The target is a DUF5615 domain-containing protein from the Terrabacteria group, and the sequence here may be just one domain of it. The site in question combines a loop near its N-terminus with neighbouring loops, strands and helices. The binder is a nanobody of 118 residues.

Target sequence: MTRDNHEFTALYIKLYFDEDVSRKIMVNLRNRGYNVLHACEAEMLEKEDHEQLEFAIGQGRTVVTHNRDDFKELHKQYLDSERGHYGIIIAKRRRDNEIVIAKLLDLLNKVTASEIKSQLRYL

Starting nanobody: EVQLVESGGGLVQAGGSLRLSCAASGFTVSSSPMGWYRQAPGKQRVVVASILELGNPKMPDSVKGRFTISRDNAKNTVYLQMNSLKPEDTAVYYCAKENDGINDYYHWGQGTQVTVSS

The predicted pose of the binder on its target:
Amino acid sequence: MTRDNHEFTALYIKLYFDEDVSRKIMVNLRNRGYNVLHACEAEMLEKEDHEQLEFAIGQGRTVVTHNRDDFKELHKQYLDSERGHYGIIIAKRRRDNEIVIAKLLDLLNKVTASEIKSQLRYL
Amino acid sequence: EVQLVESGGGLVQAGGSLRLSCAASGFTVSSSPMGWYRQAPGKQRVVVASILELGNPKMPDSVKGRFTISRDNAKNTVYLQMNSLKPEDTAVYYCAKENDGINDYYHWGQGTQVTVSS
């Protein structure tokens, strides 16, 4: 029986949460079985946005962030240089984490990992 | 130690059905994301069904409506029901256990051959 890395694309999107996204949202999604990694767990706090995106790419993960302008610009730069990524989800910051959770679950239910590759999505 | 043993493959006529079984040991199938993958000769191993601990199963469009993944927790076994089989479904089918976190990796079974003849 051989263990392998995650070189194969899963059907469910694997997530990487930027430091600004609530860990409560992460815990909720993990309890449902989604694969979520938070910047605090990866010791990526204080890293710049391009470093966050590169880390997520190395992990095969879709970034979730509240930082619209910086990640919109990074997305454009990656497209212009023909570099791929595993998706970027820009979520509006909301008082109630339940709103973000609901919108994220809806997207995760409808969209596969392959469909979100190199895409930018808004919640 | 995690072990996955696939069975139920074989030769079947187009339009037929097969049910693959994946007997798991070393973990509980209900507490881990599970999947079925296939690899045709000369091609990459690709996912054909996945199921989360608490979620609806997913299948890619190429097999949606024809393939169904399920679990029997009492037997610690995962199944792949394959209906309306086509020659392009011919492949080695692998059961997989996924892990979470930064060191995300899969545990694989040995695979079981499915051959669909016209």

All structures and outcomes here are computed predictions, not measurements, and real binding may differ. Residues are numbered sequentially along each chain, not by an antibody scheme. Each round makes one swap in the working design, the best nanobody so far, and is judged against it. CDR2 and CDR3 are two of the nanobody's binding loops.

Could you say whether p.Glu53Asp is a favourable change for binding? Glu53 sits in CDR2, and its contacts are unknown because the starting nanobody cannot be placed reliably on the target.

Prediction: Yes, favourable. The nanobody now takes a defined position, with Asp53 just grazing target Arg32. The swap keeps the negative charge and shortens the side chain by one carbon, but so faint a contact does not explain the gain. Asp53 enters the working design.

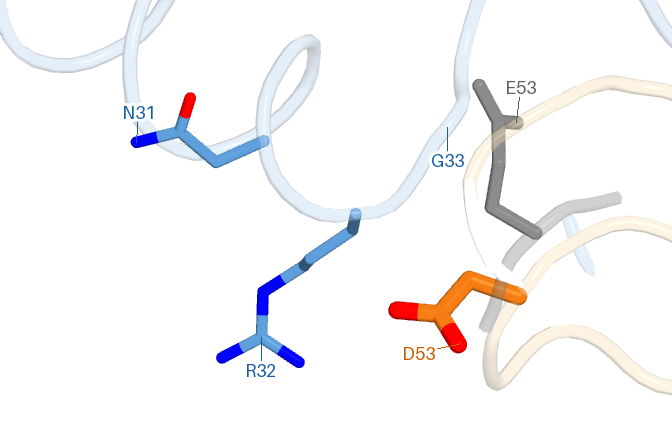
Close-up of p.Glu53Asp, with the old side chain in gray, the new one in orange and target Asn31, Arg32 and Gly33 in blue. The close-ups each come from a single predicted structure, whose polar contacts are dashed; the discussion ignores those that don't recur across predictions.

Is p.Asp100Tyr bad news for binding? Asp100, in CDR3, only brushes target Asn35.

Prediction: No, good news: modelled binding rises. Tyr100 rests against target Tyr34 and Asn35. Further along CDR3, the backbones of Gly101 and Ile102 gain hydrogen bonds to target Arg61 and Gln59 respectively, and Asp104 gains a salt bridge to target Lys14. The broad aromatic ring probably helps seat the whole loop. Tyr100 is carried forward.

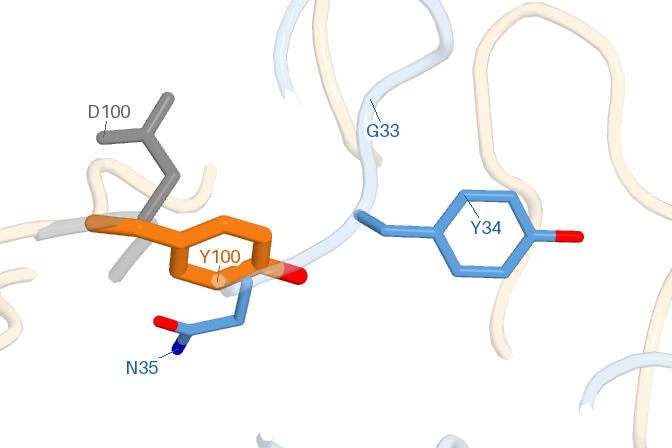
The p.Asp100Tyr swap beside target Gly33, Tyr34 and Asn35.

Does the p.Ser50Asp variant still hold onto the target as well as before? Ser50, in CDR2, lies against target Leu11 and Tyr12.

Prediction: No, it is expected to hold on less well. Asp50 keeps both contacts and adds a hydrogen bond to the target's Leu11 backbone, but the nanobody shifts. CDR3 gains bonds to target Asn35 while losing Tyr100's contact with target Tyr34 and Gly101's bond to target Arg61. A charge may be hard to accommodate on this largely hydrophobic patch. Ser50 stays.

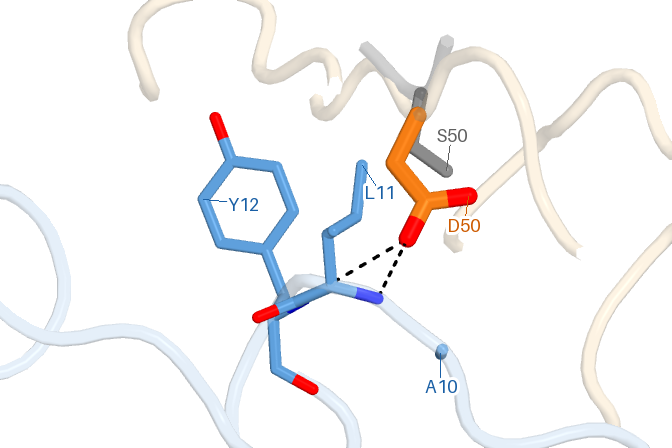
The p.Ser50Asp swap beside target Ala10, Leu11 and Tyr12.

Would p.Asp53Trp count as an affinity-maturing change? In the working design, Asp53 now leans on target Arg32.

Prediction: No, computed affinity stays flat. Trp53 spreads over target Asn31, Arg32 and Gly33 and hydrogen-bonds to the Asn31 backbone. Meanwhile, binder Asn56 loses its backbone bond to target Asn109, and binder Tyr105 leaves target Asn5. Gains and losses may simply cancel, and Asp53 is kept.

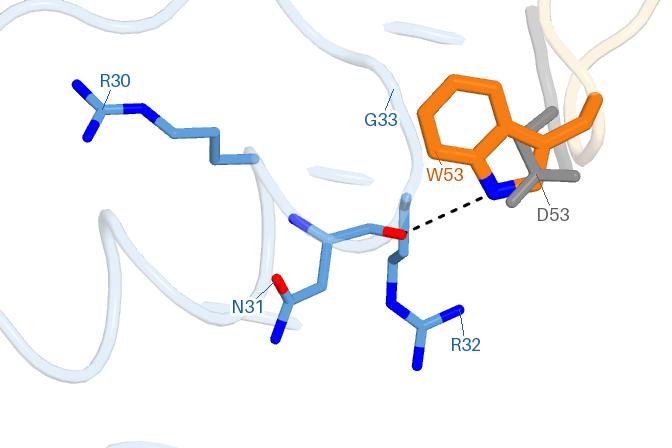
The p.Asp53Trp swap with target Arg30 through Gly33.

Tighter or looser binding after p.Tyr106Thr? Tyr106, in CDR3, sits against target Phe8 and shares a backbone hydrogen bond with target Asp4.

Prediction: Looser, in the model. Thr106 finds no lasting contact, and the binder's framework residue Arg45 also comes away from target Phe8. Threonine is probably too short to replace an aromatic ring against this hydrophobic side chain. Tyr106 remains.

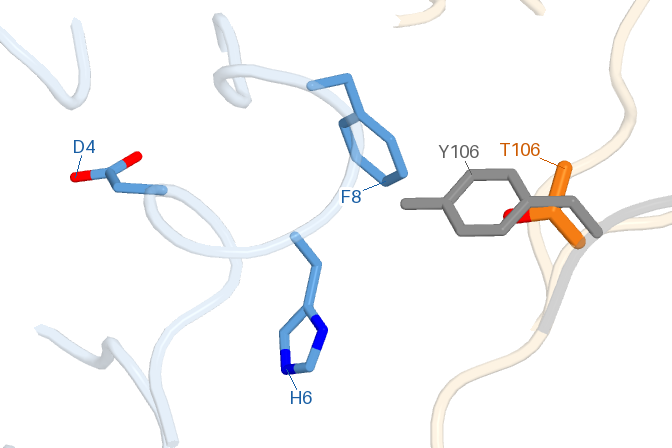
The p.Tyr106Thr swap near target Asp4, His6 and Phe8.

Does p.Asp53Tyr sacrifice binding strength? It puts an aromatic ring in place of the CDR2 aspartate that touches target Arg32.

Prediction: No, predicted strength is preserved. Like tryptophan, Tyr53 covers target Asn31, Arg32 and Gly33, while contacts elsewhere with target Asp4, Asn5 and Asn109 drop away. Covering more surface here seems to bring no net benefit, so the working design is unchanged.

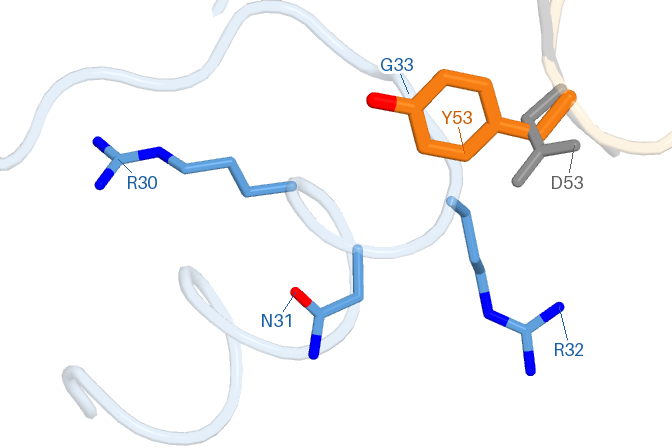
The p.Asp53Tyr swap with target Arg30 through Gly33.

Is p.Asp53Ser a favourable change for binding? This swap removes the negative charge that Asp53 holds against target Arg32.

Prediction: Neutral, neither favourable nor harmful. Ser53 only skims that arginine. Binder Tyr106 gains a hydrogen bond to target Thr9, while other contacts with target Arg3, Leu11 and Asn109 are lost. Since a small uncharged residue does as well, the charge at position 53 appears dispensable. The swap is not adopted.

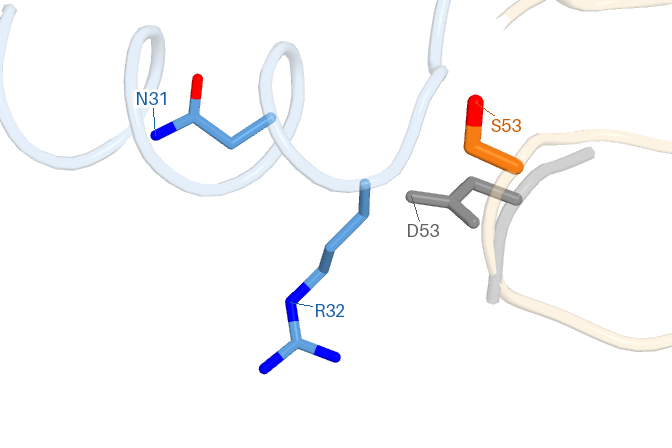
The p.Asp53Ser swap beside target Asn31 and Arg32.

Frankly, is p.Asp104Gly bad news for binding? Asp104, in CDR3, forms a salt bridge with target Lys14 and a hydrogen bond with target Asn35, though it also lies near the like charge of target Glu7.

Prediction: Yes, modelled binding suffers badly. Gly104 scarcely reaches target Lys14 and Arg61, and the loop's contacts rearrange, with binder Tyr100 trading target Tyr34 for Arg30. The carboxylate probably anchors CDR3, outweighing any nearby repulsion, and glycine's flexibility may add to the damage. Asp104 stays.

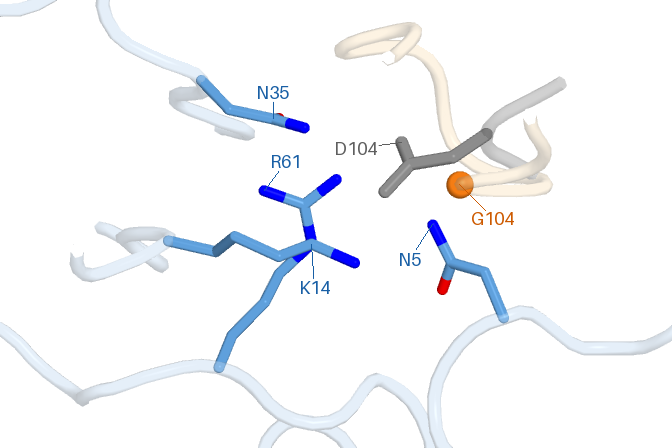
The p.Asp104Gly swap among target Asn5, Lys14, Asn35 and Arg61.

Does the nanobody hold on as well with p.Tyr105Phe? Its CDR3 residue Tyr105 lies against target Arg3 and Asn5.

Prediction: Yes, it is expected to hold just as well. Phe105 keeps both contacts, although binder Ser50 slips off target Leu11. Phenylalanine is tyrosine without the hydroxyl, so that group seems to contribute little here. With nothing gained, Tyr105 is retained.

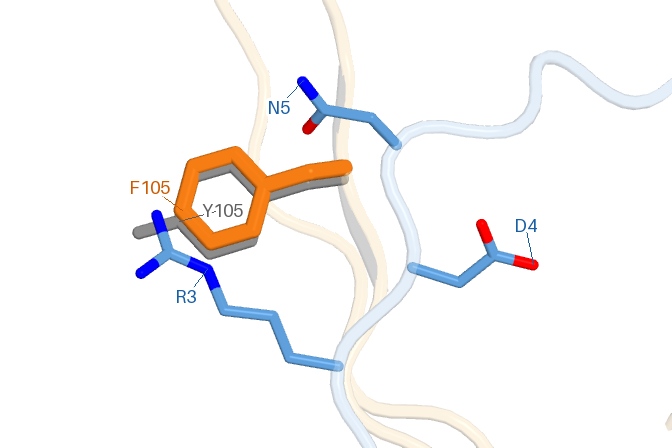
The p.Tyr105Phe swap beside target Arg3, Asp4 and Asn5.

Would p.Lys58Trp mature affinity? Lys58, in CDR2, runs along target Leu11 and Tyr12 and hydrogen-bonds to the backbone of target Leu108 and Asn109.

Prediction: No, it severely erodes predicted affinity. The nanobody no longer has a reliable position on the target, so no new contacts can be described. Lysine offers a slender hydrocarbon stem and a charged tip suited to backbone carbonyls, and a bulky, rigid indole probably cannot fill both roles. Lys58 is kept.

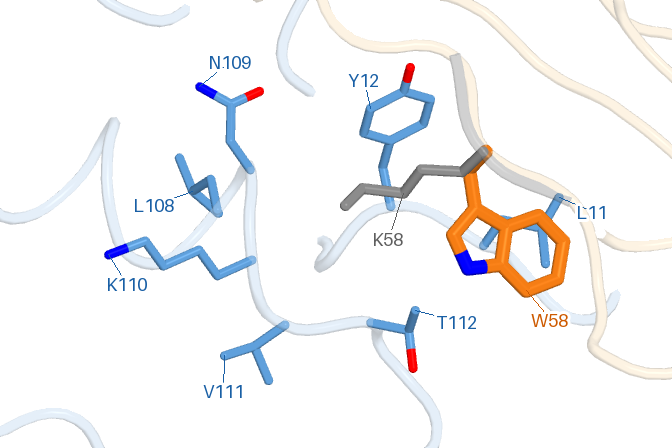
The p.Lys58Trp variant laid onto the earlier design's pose, near target Leu11, Tyr12, Leu108 and Asn109.

Is binding tighter or looser after p.Asp53Pro? The outgoing CDR2 aspartate rests on target Arg32.

Prediction: Tighter, as computed. Pro53 sits on target Gly33, and binder Ile102 picks up target Ala42. Some contacts go, including the backbone bond between binder Tyr106 and target Asp4, so contacts alone do not explain the gain. Given that tryptophan, tyrosine and serine all tie with aspartate, proline may help by restricting the backbone to a suitable shape. Pro53 joins the working design.

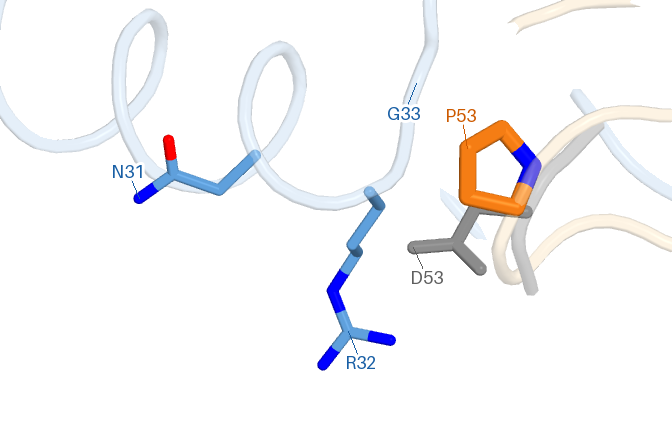
The p.Asp53Pro swap beside target Asn31, Arg32 and Gly33.

Is binding strength sacrificed by p.Tyr106Asn? In the working design, Tyr106 of CDR3 now touches only target Phe8.

Prediction: Yes, a great deal of predicted strength is lost. Asn106 makes no consistent contact. Despite new bonds elsewhere to target Tyr12 and Gly33, binder Leu54 and Lys58 lose theirs to target Arg32 and Asn109 respectively. Two small polar replacements have now fared worse, suggesting that target Phe8 needs a large hydrophobic partner. Tyr106 stays.

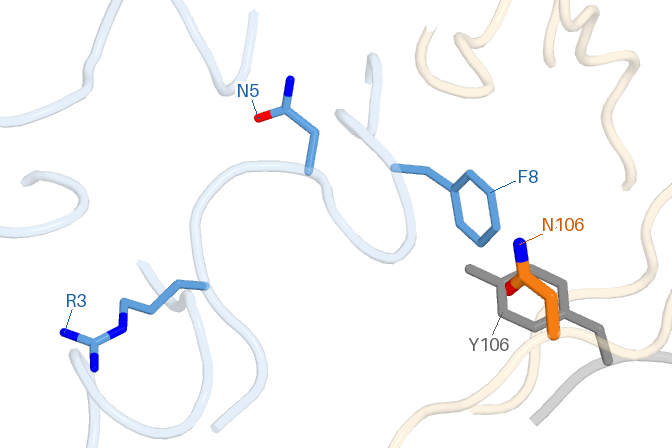
The p.Tyr106Asn swap near target Arg3, Asn5 and Phe8.

Would you call p.Lys58Val favourable for binding? Binder Lys58 still bridges target Leu11 and Tyr12 to the backbone of target Leu108 and Asn109.

Prediction: No, unfavourable. Val58 touches target Leu11 and Thr112, but its side chain cannot make hydrogen bonds. Nearby, binder Leu52 leaves target Gly33 and binder Leu54 leaves target Arg32. Together with the tryptophan result, this suggests that hydrophobic contact cannot replace lysine's reach and polar tip. Lys58 remains.

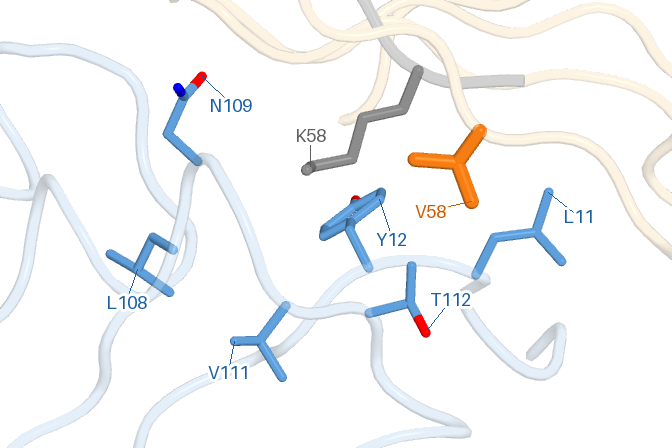
The p.Lys58Val swap among target Leu11, Tyr12, Leu108, Asn109 and Thr112.

Does p.Gly55Tyr spell bad news for binding? Gly55, in CDR2, makes only glancing contact with target Tyr12, Arg32 and Tyr34.

Prediction: Yes, computed binding suffers. Tyr55 hydrogen-bonds to target Arg32 and presses against it and target Tyr34 and Leu105. However, binder Leu54 loses its backbone bond to that arginine. Making room for the ring may disturb the loop by more than the new contacts repay. Gly55 is kept.

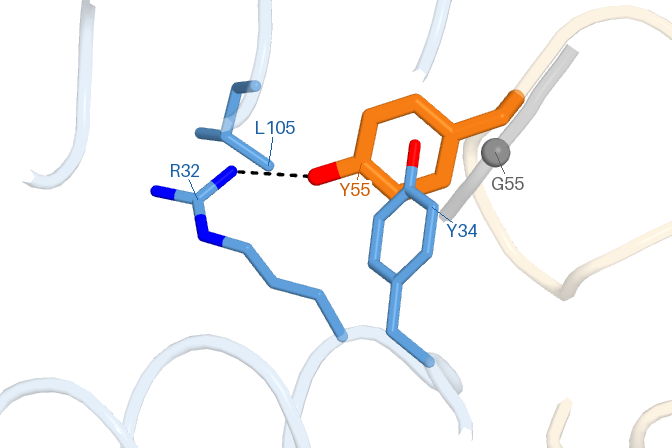
The p.Gly55Tyr swap beside target Arg32, Tyr34 and Leu105.

Does the p.Met59Tyr variant grip the target as well as before? Met59, in CDR2, has just a faint contact with target Leu11.

Prediction: Yes, just as well in the model. Tyr59 touches that leucine equally lightly, and no other contacts change. The position seems too peripheral for this swap to matter, and Met59 stays.

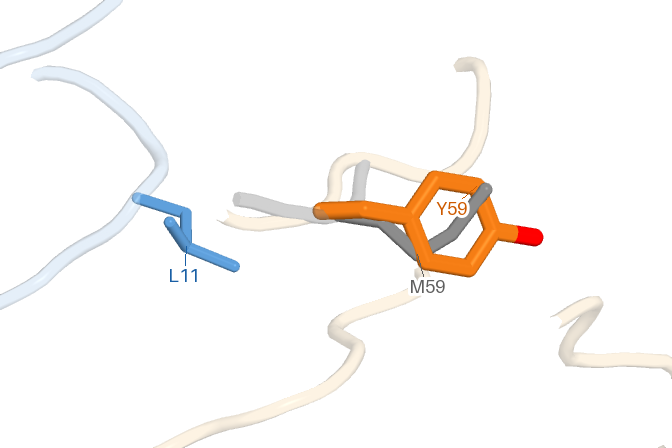
The p.Met59Tyr swap near target Leu11.

Would p.Leu52Asp be considered affinity-maturing? Leu52, in CDR2, nestles among target Tyr12, Gly33 and Tyr34.

Prediction: No, expected affinity falls sharply. Asp52 retains only target Tyr12, adding a hydrogen bond to it from its own backbone, and binder Leu54 loses hold of target Arg32. Leucine suits a surface formed by two aromatic rings, whereas a carboxylate probably pays heavily for shedding water there. Leu52 is retained.

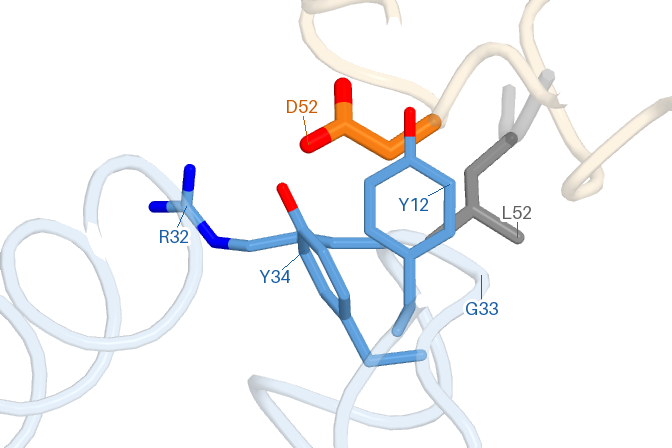
The p.Leu52Asp swap among target Tyr12, Arg32, Gly33 and Tyr34.

Tighter or looser with p.Gly55Ile? Having no side chain, CDR2's Gly55 hardly meets target Tyr12, Arg32 and Tyr34.

Prediction: Neither, really, as modelled. Ile55 makes fuller contact with all three, while binder Lys58 gains a backbone bond to target Tyr12 and loses its bond to target Asn109. Unlike tyrosine, isoleucine leaves binder Leu54's backbone bond intact, which may be why it is tolerated. The working design keeps Gly55.

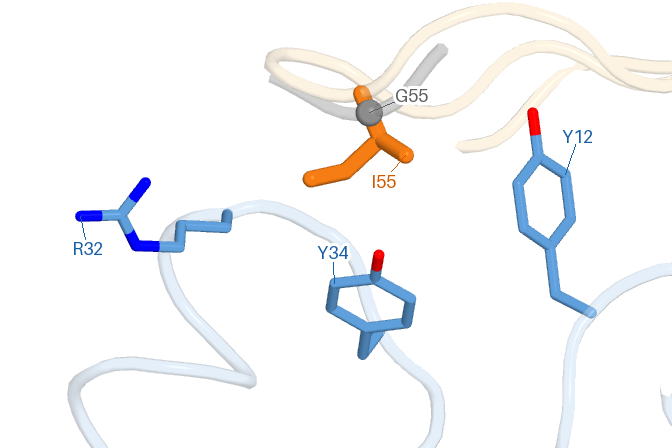
The p.Gly55Ile swap beside target Tyr12, Arg32 and Tyr34.

Does p.Leu54Val give up binding strength? Leu54, in CDR2, lies against target Arg32, and their backbones share a hydrogen bond.

Prediction: No, computed strength is preserved. Val54 still touches the arginine but lacks the backbone bond, so that bond is not indispensable. Binder Leu52 and Ile102 lose contact with target Gly33 and Ala42 respectively, and a new hydrogen bond from binder Asn56 to target Tyr34 may compensate. Leu54 stays.

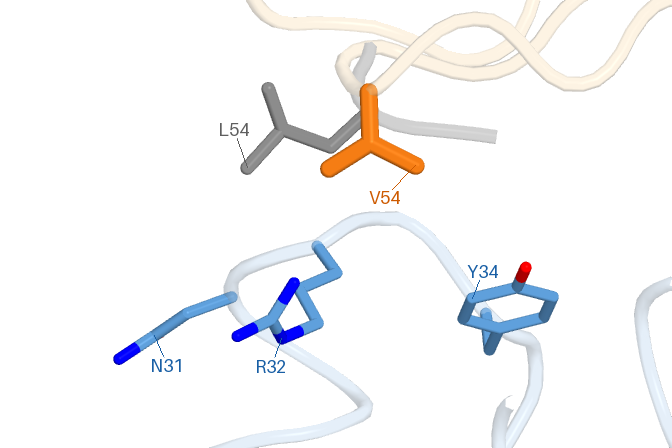
The p.Leu54Val swap beside target Asn31, Arg32 and Tyr34.

The best design of the series carries p.Glu53Pro, reached by way of aspartate, and p.Asp100Tyr. It ranks far above the start, and its interface is predicted with confidence.

Best design: EVQLVESGGGLVQAGGSLRLSCAASGFTVSSSPMGWYRQAPGKQRVVVASILPLGNPKMPDSVKGRFTISRDNAKNTVYLQMNSLKPEDTAVYYCAKENYGINDYYHWGQGTQVTVSS

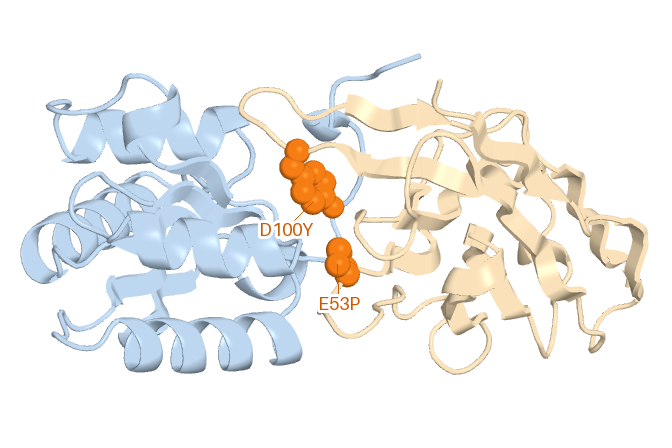
The whole final complex, with the target in pale blue, the binder in pale orange and the side chains that differ from the start as orange spheres.

What does this target want from a binder? In CDR3, the predictions favour an aromatic ring at position 100 against target Tyr34 and Asn35, and another at 106 against target Phe8, which the binder's framework residues Tyr37, Arg45 and Trp108 also surround. Between those rings they favour aspartate at 104, which in the best design forms salt bridges with target Lys14 and Arg61 and a hydrogen bond with target Asn35.

In CDR2, the predictions favour a small uncharged residue at 50, hydrophobic leucine at 52 against target Tyr12 and Tyr34, and proline at 53. They also favour lysine at 58, long enough to lie along target Leu11 and Tyr12 and still reach the backbone of target Leu108 and Asn109. Valine at 54, isoleucine at 55, tyrosine at 59 and phenylalanine at 105 are each tolerated without benefit.

The predictions argue against aspartate at binder positions 50 and 52, tyrosine at 55, hydrophobic substitutes for Lys58, glycine at 104 and small polar residues at 106. They do not reward extra contact for its own sake: large rings at 53 and 55 touch more of the target, yet none improves predicted binding.